The target is a bacterial coiled coil domain-containing protein: MSTKEAYKQKIEAEIELAQAKLAELRAEAKSSAADTRIKYDKQIGELEQKVDTAKAKMGELAEASEDAWEDLKDSAEDAWDSLSSAVRDAAAKLKDKFKG

The starting antibody Fv, numbered sequentially along each chain, is: VH: QVQLLESGGGLVQPGRSLRLSCAASGFTLSNQYMHWVRQPPGKGLEWVSGSNGNTGRIVYADSVKGRFTISRDSAKNSLHLQMNSLRVEDTALYYCAKLRVRRSREGGGSRYFDIWGQGTMVTVSS VL: AIRMTQSPSSLSASVGDRVTITCRASQSVASFLNWYQQKPGKAPNLLIYAASNLQSGVPSRFSGSGSGTDFTLTISSLQPEDFATYYCQQYFFRPYTFGGGTKVEIK

The predicted pose of the binder on its target:
Amino acid sequence: MSTKEAYKQKIEAEIELAQAKLAELRAEAKSSAADTRIKYDKQIGELEQKVDTAKAKMGELAEASEDAWEDLKDSAEDAWDSLSSAVRDAAAKLKDKFKG
Amino acid sequence: QVQLLESGGGLVQPGRSLRLSCAASGFTLSNQYMHWVRQPPGKGLEWVSGSNGNTGRIVYADSVKGRFTISRDSAKNSLHLQMNSLRVEDTALYYCAKLRVRRSREGGGSRYFDIWGQGTMVTVSS
Amino acid sequence: AIRMTQSPSSLSASVGDRVTITCRASQSVASFLNWYQQKPGKAPNLLIYAASNLQSGVPSRFSGSGSGTDFTLTISSLQPEDFATYYCQQYFFRPYTFGGGTKVEIK
Repeated sequence: MSTKEAYKQKIEAEIELAQAKLAELRAEAKSSAADTRIKYDKQIGELEQKVDTAKAKMGELAEASEDAWEDLKDSAEDAWDSLSSAVRDAAAKLKDKFKG
Repeated sequence: QVQLLESGGGLVQPGRSLRLSCAASGFTLSNQYMHWVRQPPGKGLEWVSGSNGNTGRIVYADSVKGRFTISRDSAKNSLHLQMNSLRVEDTALYYCAKLRVRRSREGGGSRYFDIWGQGTMVTVSS
Repeated sequence: AIRMTQSPSSLSASVGDRVTITCRASQSVASFLNWYQQKPGKAPNLLIYAASNLQSGVPSRFSGSGSGTDFTLTISSLQPEDFATYYCQQYFFRPYTFGGGTKVEIK
């Protein structure tokens, strides 16, 4: 497996996890009162943006030269960390909603 | 004569704070990938935090996130670790380390810690 | 984070023995794996980078192999100065995690 393919597979796995979390958020938003729905919609938008950024980085990885790889590695890791953090934030929000 | 020298360790009670410093000589920290790596007595190495001097990106291990803050002082050419809400499990020898990024043109791409200090000991005990 | 598992955690060996240490990653790290040696009271030193490349100044009795999830460090004929603790470390994806270490002791 090439270096690019290994990174692509890892980013794809995190995107799949994020898509599952988006589905949960959308379901909760649909069954929520208007003021709570606004909070879910904000989380959905933030997570969608991180997914879009990660997808863009996968496209860049597919086209990168080997000489450019080390610079791209830092950017790809930033995108993955940001997405992973957003997934954890979404999970925490889903868990806490019934306190208020 | 490249050197990293850590300081600021000590004995503290749980819940207290410490600030570690790492002074660099023989090179400039400002564009380097600098990290803290710790080693509990008699145990293995554990990565704590990293700072990318080129991008400003900062990352933390989950075990310290929200409690520890990495920072730089360019005037003093130093790296720092502010450690708040200390726990017994934070007890360790704390190393300052520089991550070298070896590009393909230098004989194969790789990343490794090439410069380490001798560490500063942090003991968190009641 | 990518979890790195070393085995054995310790071993006893005699000078001249062939020593093999293994490292397993929780997911593929391609060939982005380092081996470090640490002697008591000292900071770690790099032995092997990119799974199999010997760092400058490291004796040829050290060798590394593997890719993906399974890696091996081999010392072909153990010398007195090789009694130390050995760590693998992946640098495929942040955080660049270390294995738990393998202590090589004199028999």

All structures and outcomes here come from computation, not experiment.

The first round pairs VH Y33V with VL R94Y. Versus the starting design, this variant is probably a far weaker binder. VH Tyr33 hydrogen-bonds to target Asp74, and VL Arg94 forms salt bridges with target Glu77, Asp78 and Asp81. The variant cannot be placed reliably, plausibly because valine offers no side-chain hydrogen bond and tyrosine no positive charge.

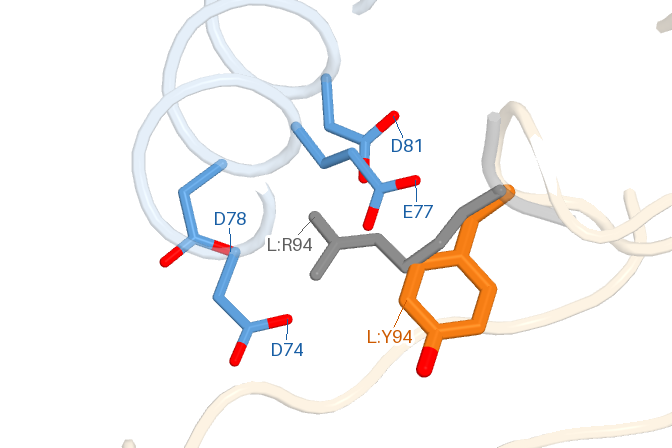
VL R94Y is overlaid on the earlier pose, with the old side chain gray, the new one orange, and target Glu77, Asp78 and Asp81 blue. Here and below, any dashes link polar atoms that lie close in one sampled model; the text follows the consensus of the predictions, so the two can differ.

Round two combines VH R103K, VH S110K and VL Y96V. Put simply, they are predicted to make the binder stick far less tightly. VH Arg103 pairs with target Asp71, VL Tyr96 hydrogen-bonds to target Glu77, and VH Ser110 has no stable partner. No dependable complex emerges, suggesting that extra positive charge cannot replace well-placed contacts.

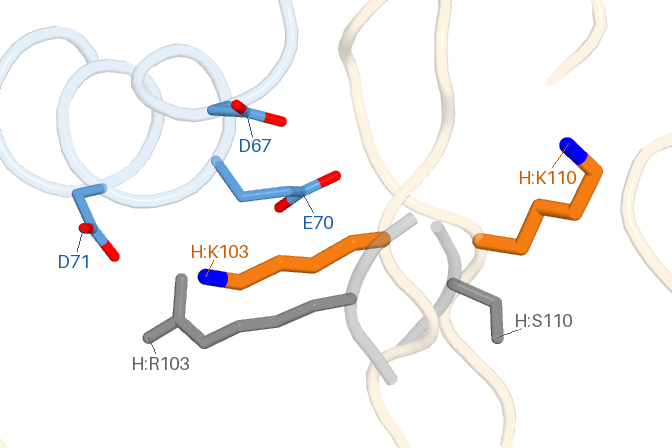
VH R103K and S110K appear with target Asp67, Glu70 and Asp71.

Round three brings VH Y33R, VH V101A and VL F32L. The computed effect is favorable for binding, and this variant becomes the incumbent. VH Arg33 turns the hydrogen bond with target Asp74 into a salt bridge. VH Ala101 retreats from target Glu70, while VL Leu32 keeps target Thr3 but loses Tyr7. The new charge pair is a plausible benefit, although no swap is isolated.

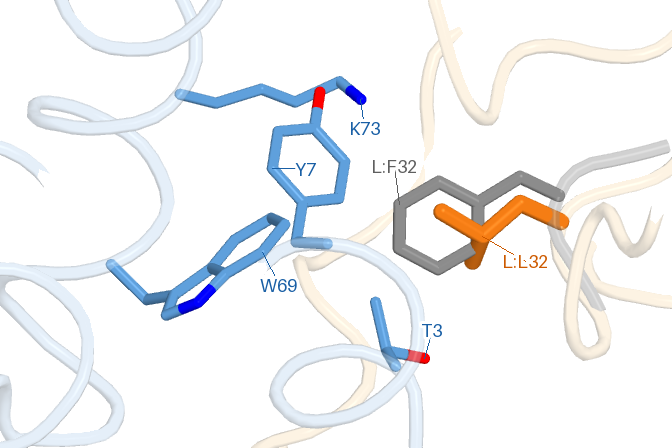
VL F32L appears with target Thr3 and Tyr7.

Round four tries VH R57N, VH R111D and VL A30N. Versus the incumbent, the variant is probably much the weaker binder. VH Arg57 pairs with target Asp78, VH Arg111 pairs with target Glu70 and Asp74, and VL Ala30 rests against target Thr3. The new arrangement is uncertain, but an aspartate among those acids would likely be repelled.

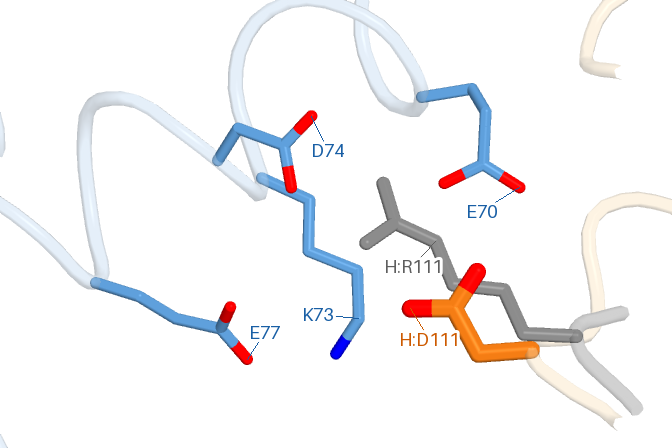
VH R111D is overlaid on the earlier pose beside target Glu70, Lys73 and Asp74.

Round five makes VH N52V, VH R111K and VL Y91V. The binder is expected to stick less tightly. The valines lose hydrogen bonds from VH Asn52 to target Asp74 and from the VL Tyr91 backbone to target Lys73, which may explain the decline. VH Lys111 preserves the salt bridges but sits near the like charge of that target lysine.

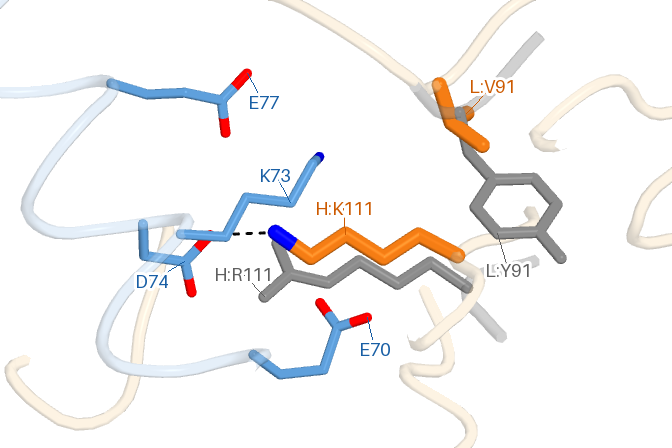
VH R111K and VL Y91V appear with target Glu70, Lys73 and Asp74.

Round six enters VH R33Y, VH R105H and VL F92Y. The predicted effect is strongly unfavorable for binding. Restoring VH Tyr33 removes the salt bridge to target Asp74, and VH His105 gives up a marginal contact with target Glu66. VL Tyr92 retains the phenylalanine's contacts and adds a hydrogen bond to the target's Ala6 backbone, so the lost salt bridge seems the likelier cause.

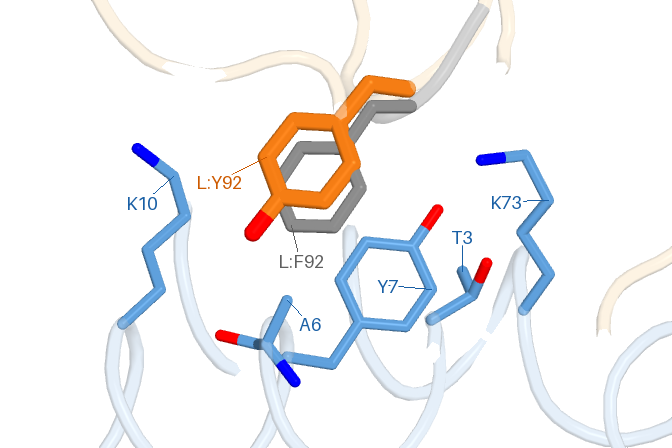
VL F92Y appears with target Ala6, Tyr7 and Lys10.

Round seven joins VH R33L, VH S104L and VL R94K. Against the incumbent, this is probably a far weaker binder. VH Ser104 only grazes target Glu66, whereas both arginines engage the target's acids. The variant's placement is unresolved, but leucine cannot form a salt bridge, and lysine may span neighboring carboxylates less well than arginine's broad tip.

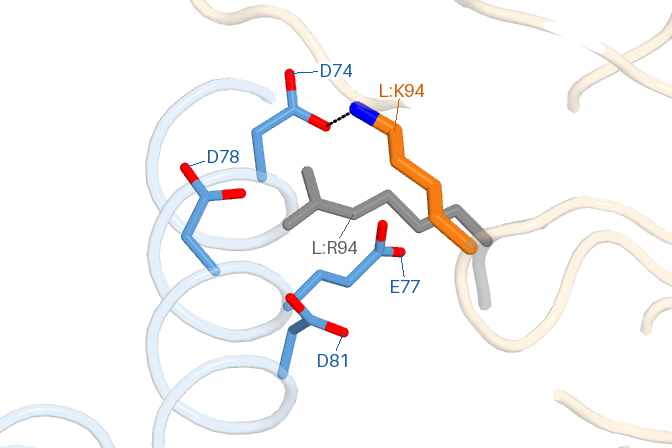
VL R94K appears with target Glu77, Asp78 and Asp81.

Round eight pairs VL L32F with VL F93N. In short, the modelled grip becomes much looser. VL Phe93 lies against target Tyr7, Lys10, Glu77 and Trp80, and the variant finds no convincing fit. Since the starting design accommodates VL Phe32, suspicion falls on putting a small polar asparagine against a partly aromatic surface.

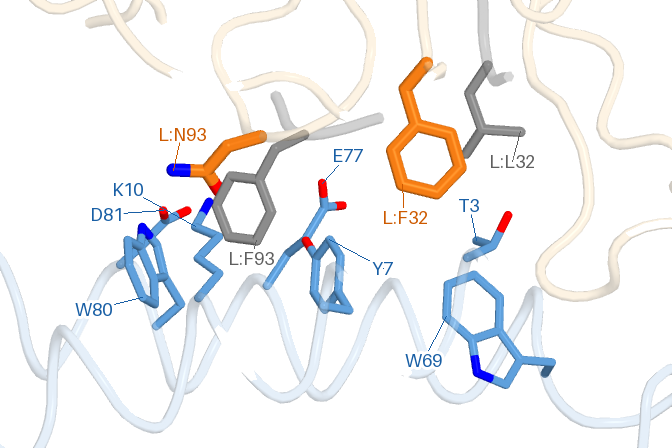
VL F93N and L32F appear with target Thr3, Tyr7 and Trp80.

Round nine groups VL F93N, R94H and Y96N. The computed effect on binding is again strongly unfavorable. These swaps replace CDR-L3's ring against target Trp80, its charged link to the acids and its hydrogen-bonding tyrosine at target Glu77. Without a trustworthy structure, their shares cannot be separated.

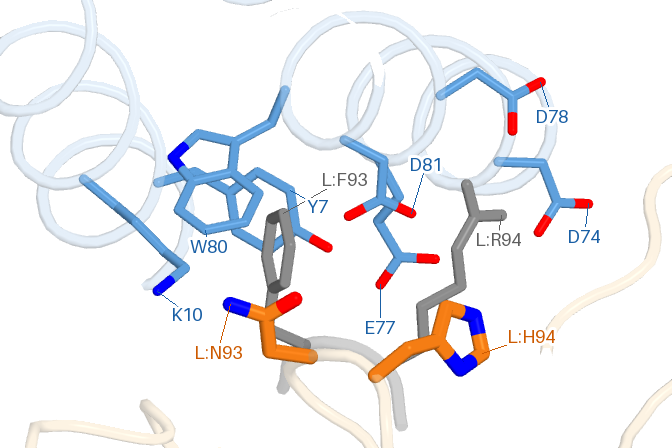
VL R94H and F93N are overlaid on the earlier pose beside target Glu77, Trp80 and Asp81.

Round ten tries VH G108I and VL F93L. Versus the incumbent, the variant is probably the stronger binder, and both swaps carry forward. VL Leu93 still meets target Tyr7, Lys10 and Trp80 but leaves Glu77, suggesting that a hydrophobic side chain suffices without a ring. VH Ile108 only brushes target Thr3. Nearby, VL Leu32 reaches target Tyr7, and target Lys73 exchanges a hydrogen bond with the VL Phe92 backbone for one with VL Tyr96.

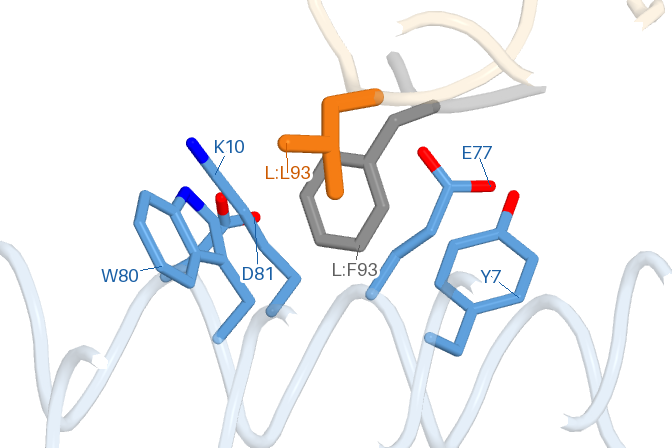
VL F93L appears with target Tyr7, Lys10 and Trp80.

Round eleven makes VH R33K, VL L93T and VL Y96K. Put simply, the binder is predicted to hold far less tightly. Its position on the target is uncertain. Threonine offers less nonpolar surface than VL Leu93, while lysine in place of VL Tyr96 could repel target Lys73, with which the tyrosine hydrogen-bonds. Whether VH Lys33 alone could serve remains open.

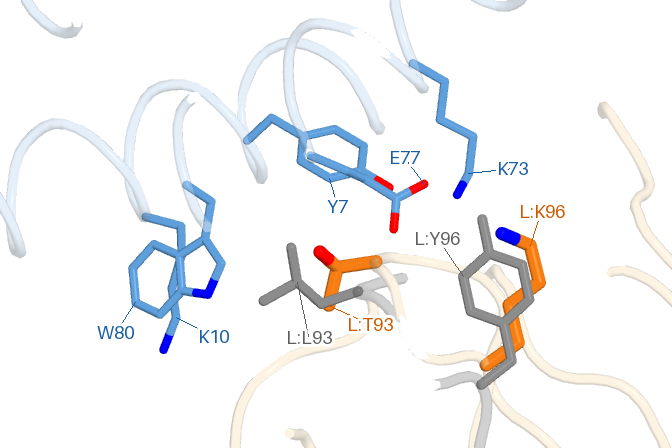
VL L93T and Y96K are overlaid on the earlier pose beside target Lys73, Glu77 and Trp80.

Round twelve brings VH E106G, VH R111Q and VL Y91N. The modelled effect is favorable for binding, giving a new incumbent. VH Gln111 surrenders its predecessor's salt bridges but hydrogen-bonds to target Asp74 and lies against Lys73 without a like charge. VL Asn91 adds a side-chain hydrogen bond to that same lysine, so neutral polar groups seem to suit this spot. VH Gly106 skims the target's N-terminus, and VH Arg103 gains contacts with target Glu66 and Trp69.

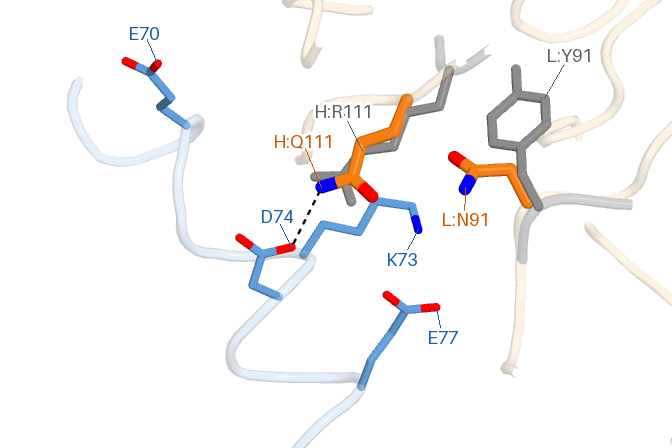
VH R111Q and VL Y91N appear with target Lys73 and Asp74.

Round thirteen pairs VH R102D with VL N91Q. Compared with the incumbent, this is probably the weaker binder. VH Arg102 only grazes target Trp69, but aspartate puts negative charge near target Glu70. The longer VL Gln91 keeps the backbone hydrogen bond to target Lys73 and loses the side-chain one. Either change could hurt.

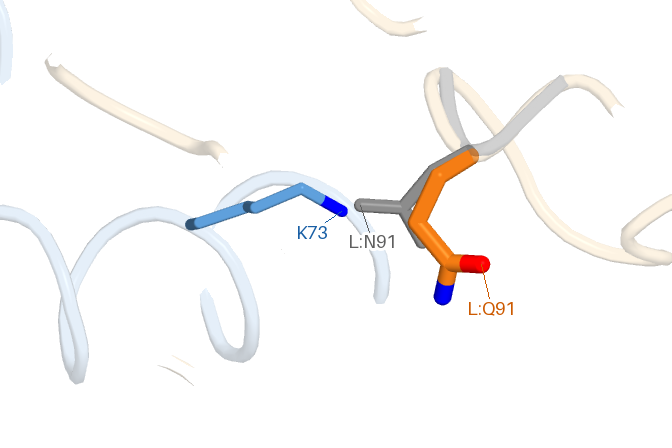
VL N91Q appears with target Lys73.

Round fourteen combines VH R33N, VH I108Q and VL Q27M. Together they are expected to loosen binding. In the incumbent, VH Ile108 now nestles among target Thr3, Lys4, Tyr7, Leu72 and Lys73; glutamine trades that packing for hydrogen bonds at the target's N-terminus. VH Asn33 loses salt bridges to target Asp71 and Asp74, and VL Met27 loses the hydrogen bond to target Lys10. The new bonds apparently do not compensate.

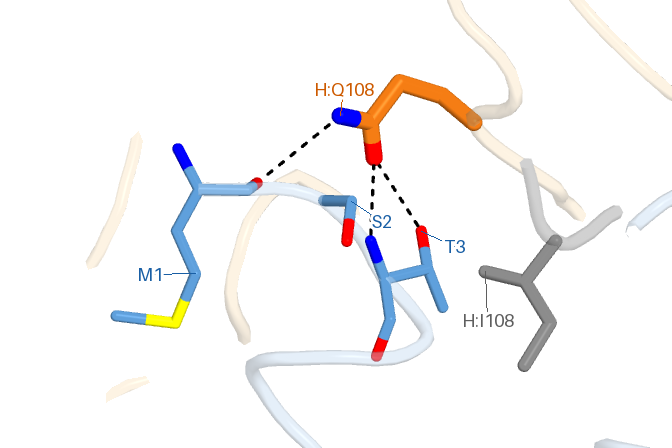
VH I108Q appears with target Met1, Ser2 and Thr3, with the old binder overlaid on the new pose.

Round fifteen enters VH R33N, VH N52H and VL F92N. The predicted effect is highly unfavorable for binding. VH Arg33 and Asn52 both hold target Asp74, while VL Phe92 covers target Ala6, Tyr7 and Lys10. No reliable complex results, perhaps because polar and nonpolar anchors are disturbed together.

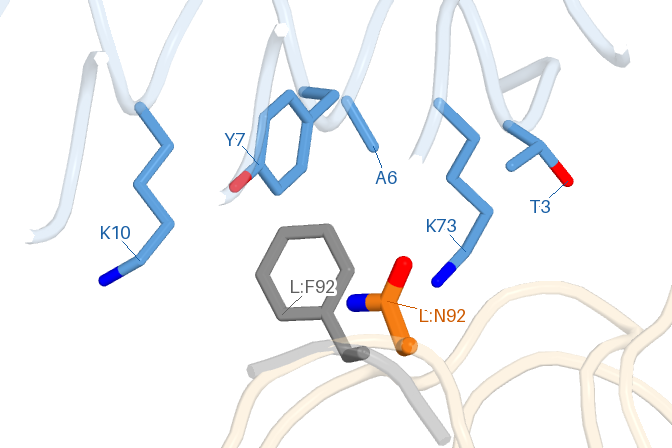
VL F92N appears with target Ala6, Tyr7 and Lys10.

Round sixteen tries VH R33S, R102V and R103V. Versus the incumbent, the variant probably binds far more weakly. VH Ser33 loses the arginine's salt bridges and VH Val102 finds no stable partner, though VH Val103 still touches target Trp69. The binder shifts, and VH Ile108 loses much of its packing. Removing so much positive charge opposite an acidic surface is a plausible cause.

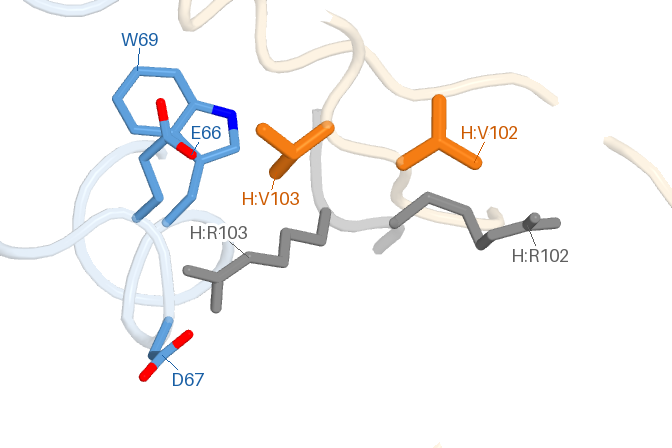
VH R103V and R102V appear with target Glu66, Asp67 and Trp69.

Round seventeen pairs VH G107D with VL Q27T. The binder is predicted to stick about as before, so the incumbent stays. VH Asp107 gains hydrogen bonds to the backbone of target Thr3 and Lys4. However, VL Thr27 loses the bond to target Lys10, and VH Arg33 and Arg103 lose theirs to the target backbone. Gains and losses appear to cancel.

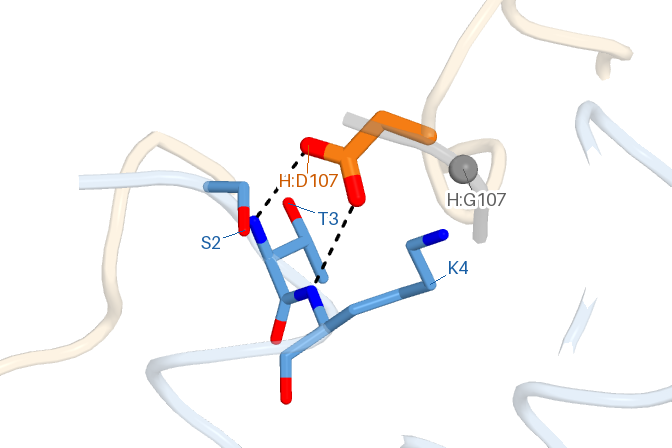
VH G107D appears with target Ser2, Thr3 and Lys4.

The best design is the round twelve incumbent, predicted to bind far better than the start. It carries VH Y33R, V101A, E106G, G108I and R111Q with VL F32L, Y91N and F93L: VH: QVQLLESGGGLVQPGRSLRLSCAASGFTLSNQRMHWVRQPPGKGLEWVSGSNGNTGRIVYADSVKGRFTISRDSAKNSLHLQMNSLRVEDTALYYCAKLRARRSRGGIGSQYFDIWGQGTMVTVSS VL: AIRMTQSPSSLSASVGDRVTITCRASQSVASLLNWYQQKPGKAPNLLIYAASNLQSGVPSRFSGSGSGTDFTLTISSLQPEDFATYYCQQNFLRPYTFGGGTKVEIK

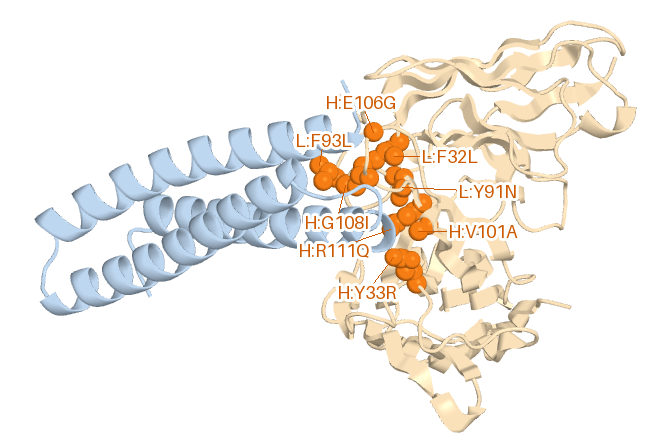
The final complex shows the target in pale blue and the binder in pale orange, with side chains changed from the start as orange spheres.

The predictions favor arginines facing the target's acidic helix: VH Arg33 at Asp71 and Asp74, VH Arg57 at Asp78 and Asp81, and VL Arg94 across Glu77, Asp78 and Asp81. Hydrogen bonds from VH Asn52 and VL Tyr96 support them. Beside target Lys73, the preference is for neutral polar side chains, as in VH Gln111 and VL Asn91. The surface around target Thr3, Tyr7, Lys10 and Trp80 suits hydrophobic partners: VL Leu32, Phe92 and Leu93, and VH Ile108.

The predictions disfavor replacing those arginines, placing acids near target Glu70 and Asp74, and putting small polar residues at VL 92 or 93. Because every round combines swaps, each single-position preference remains an inference.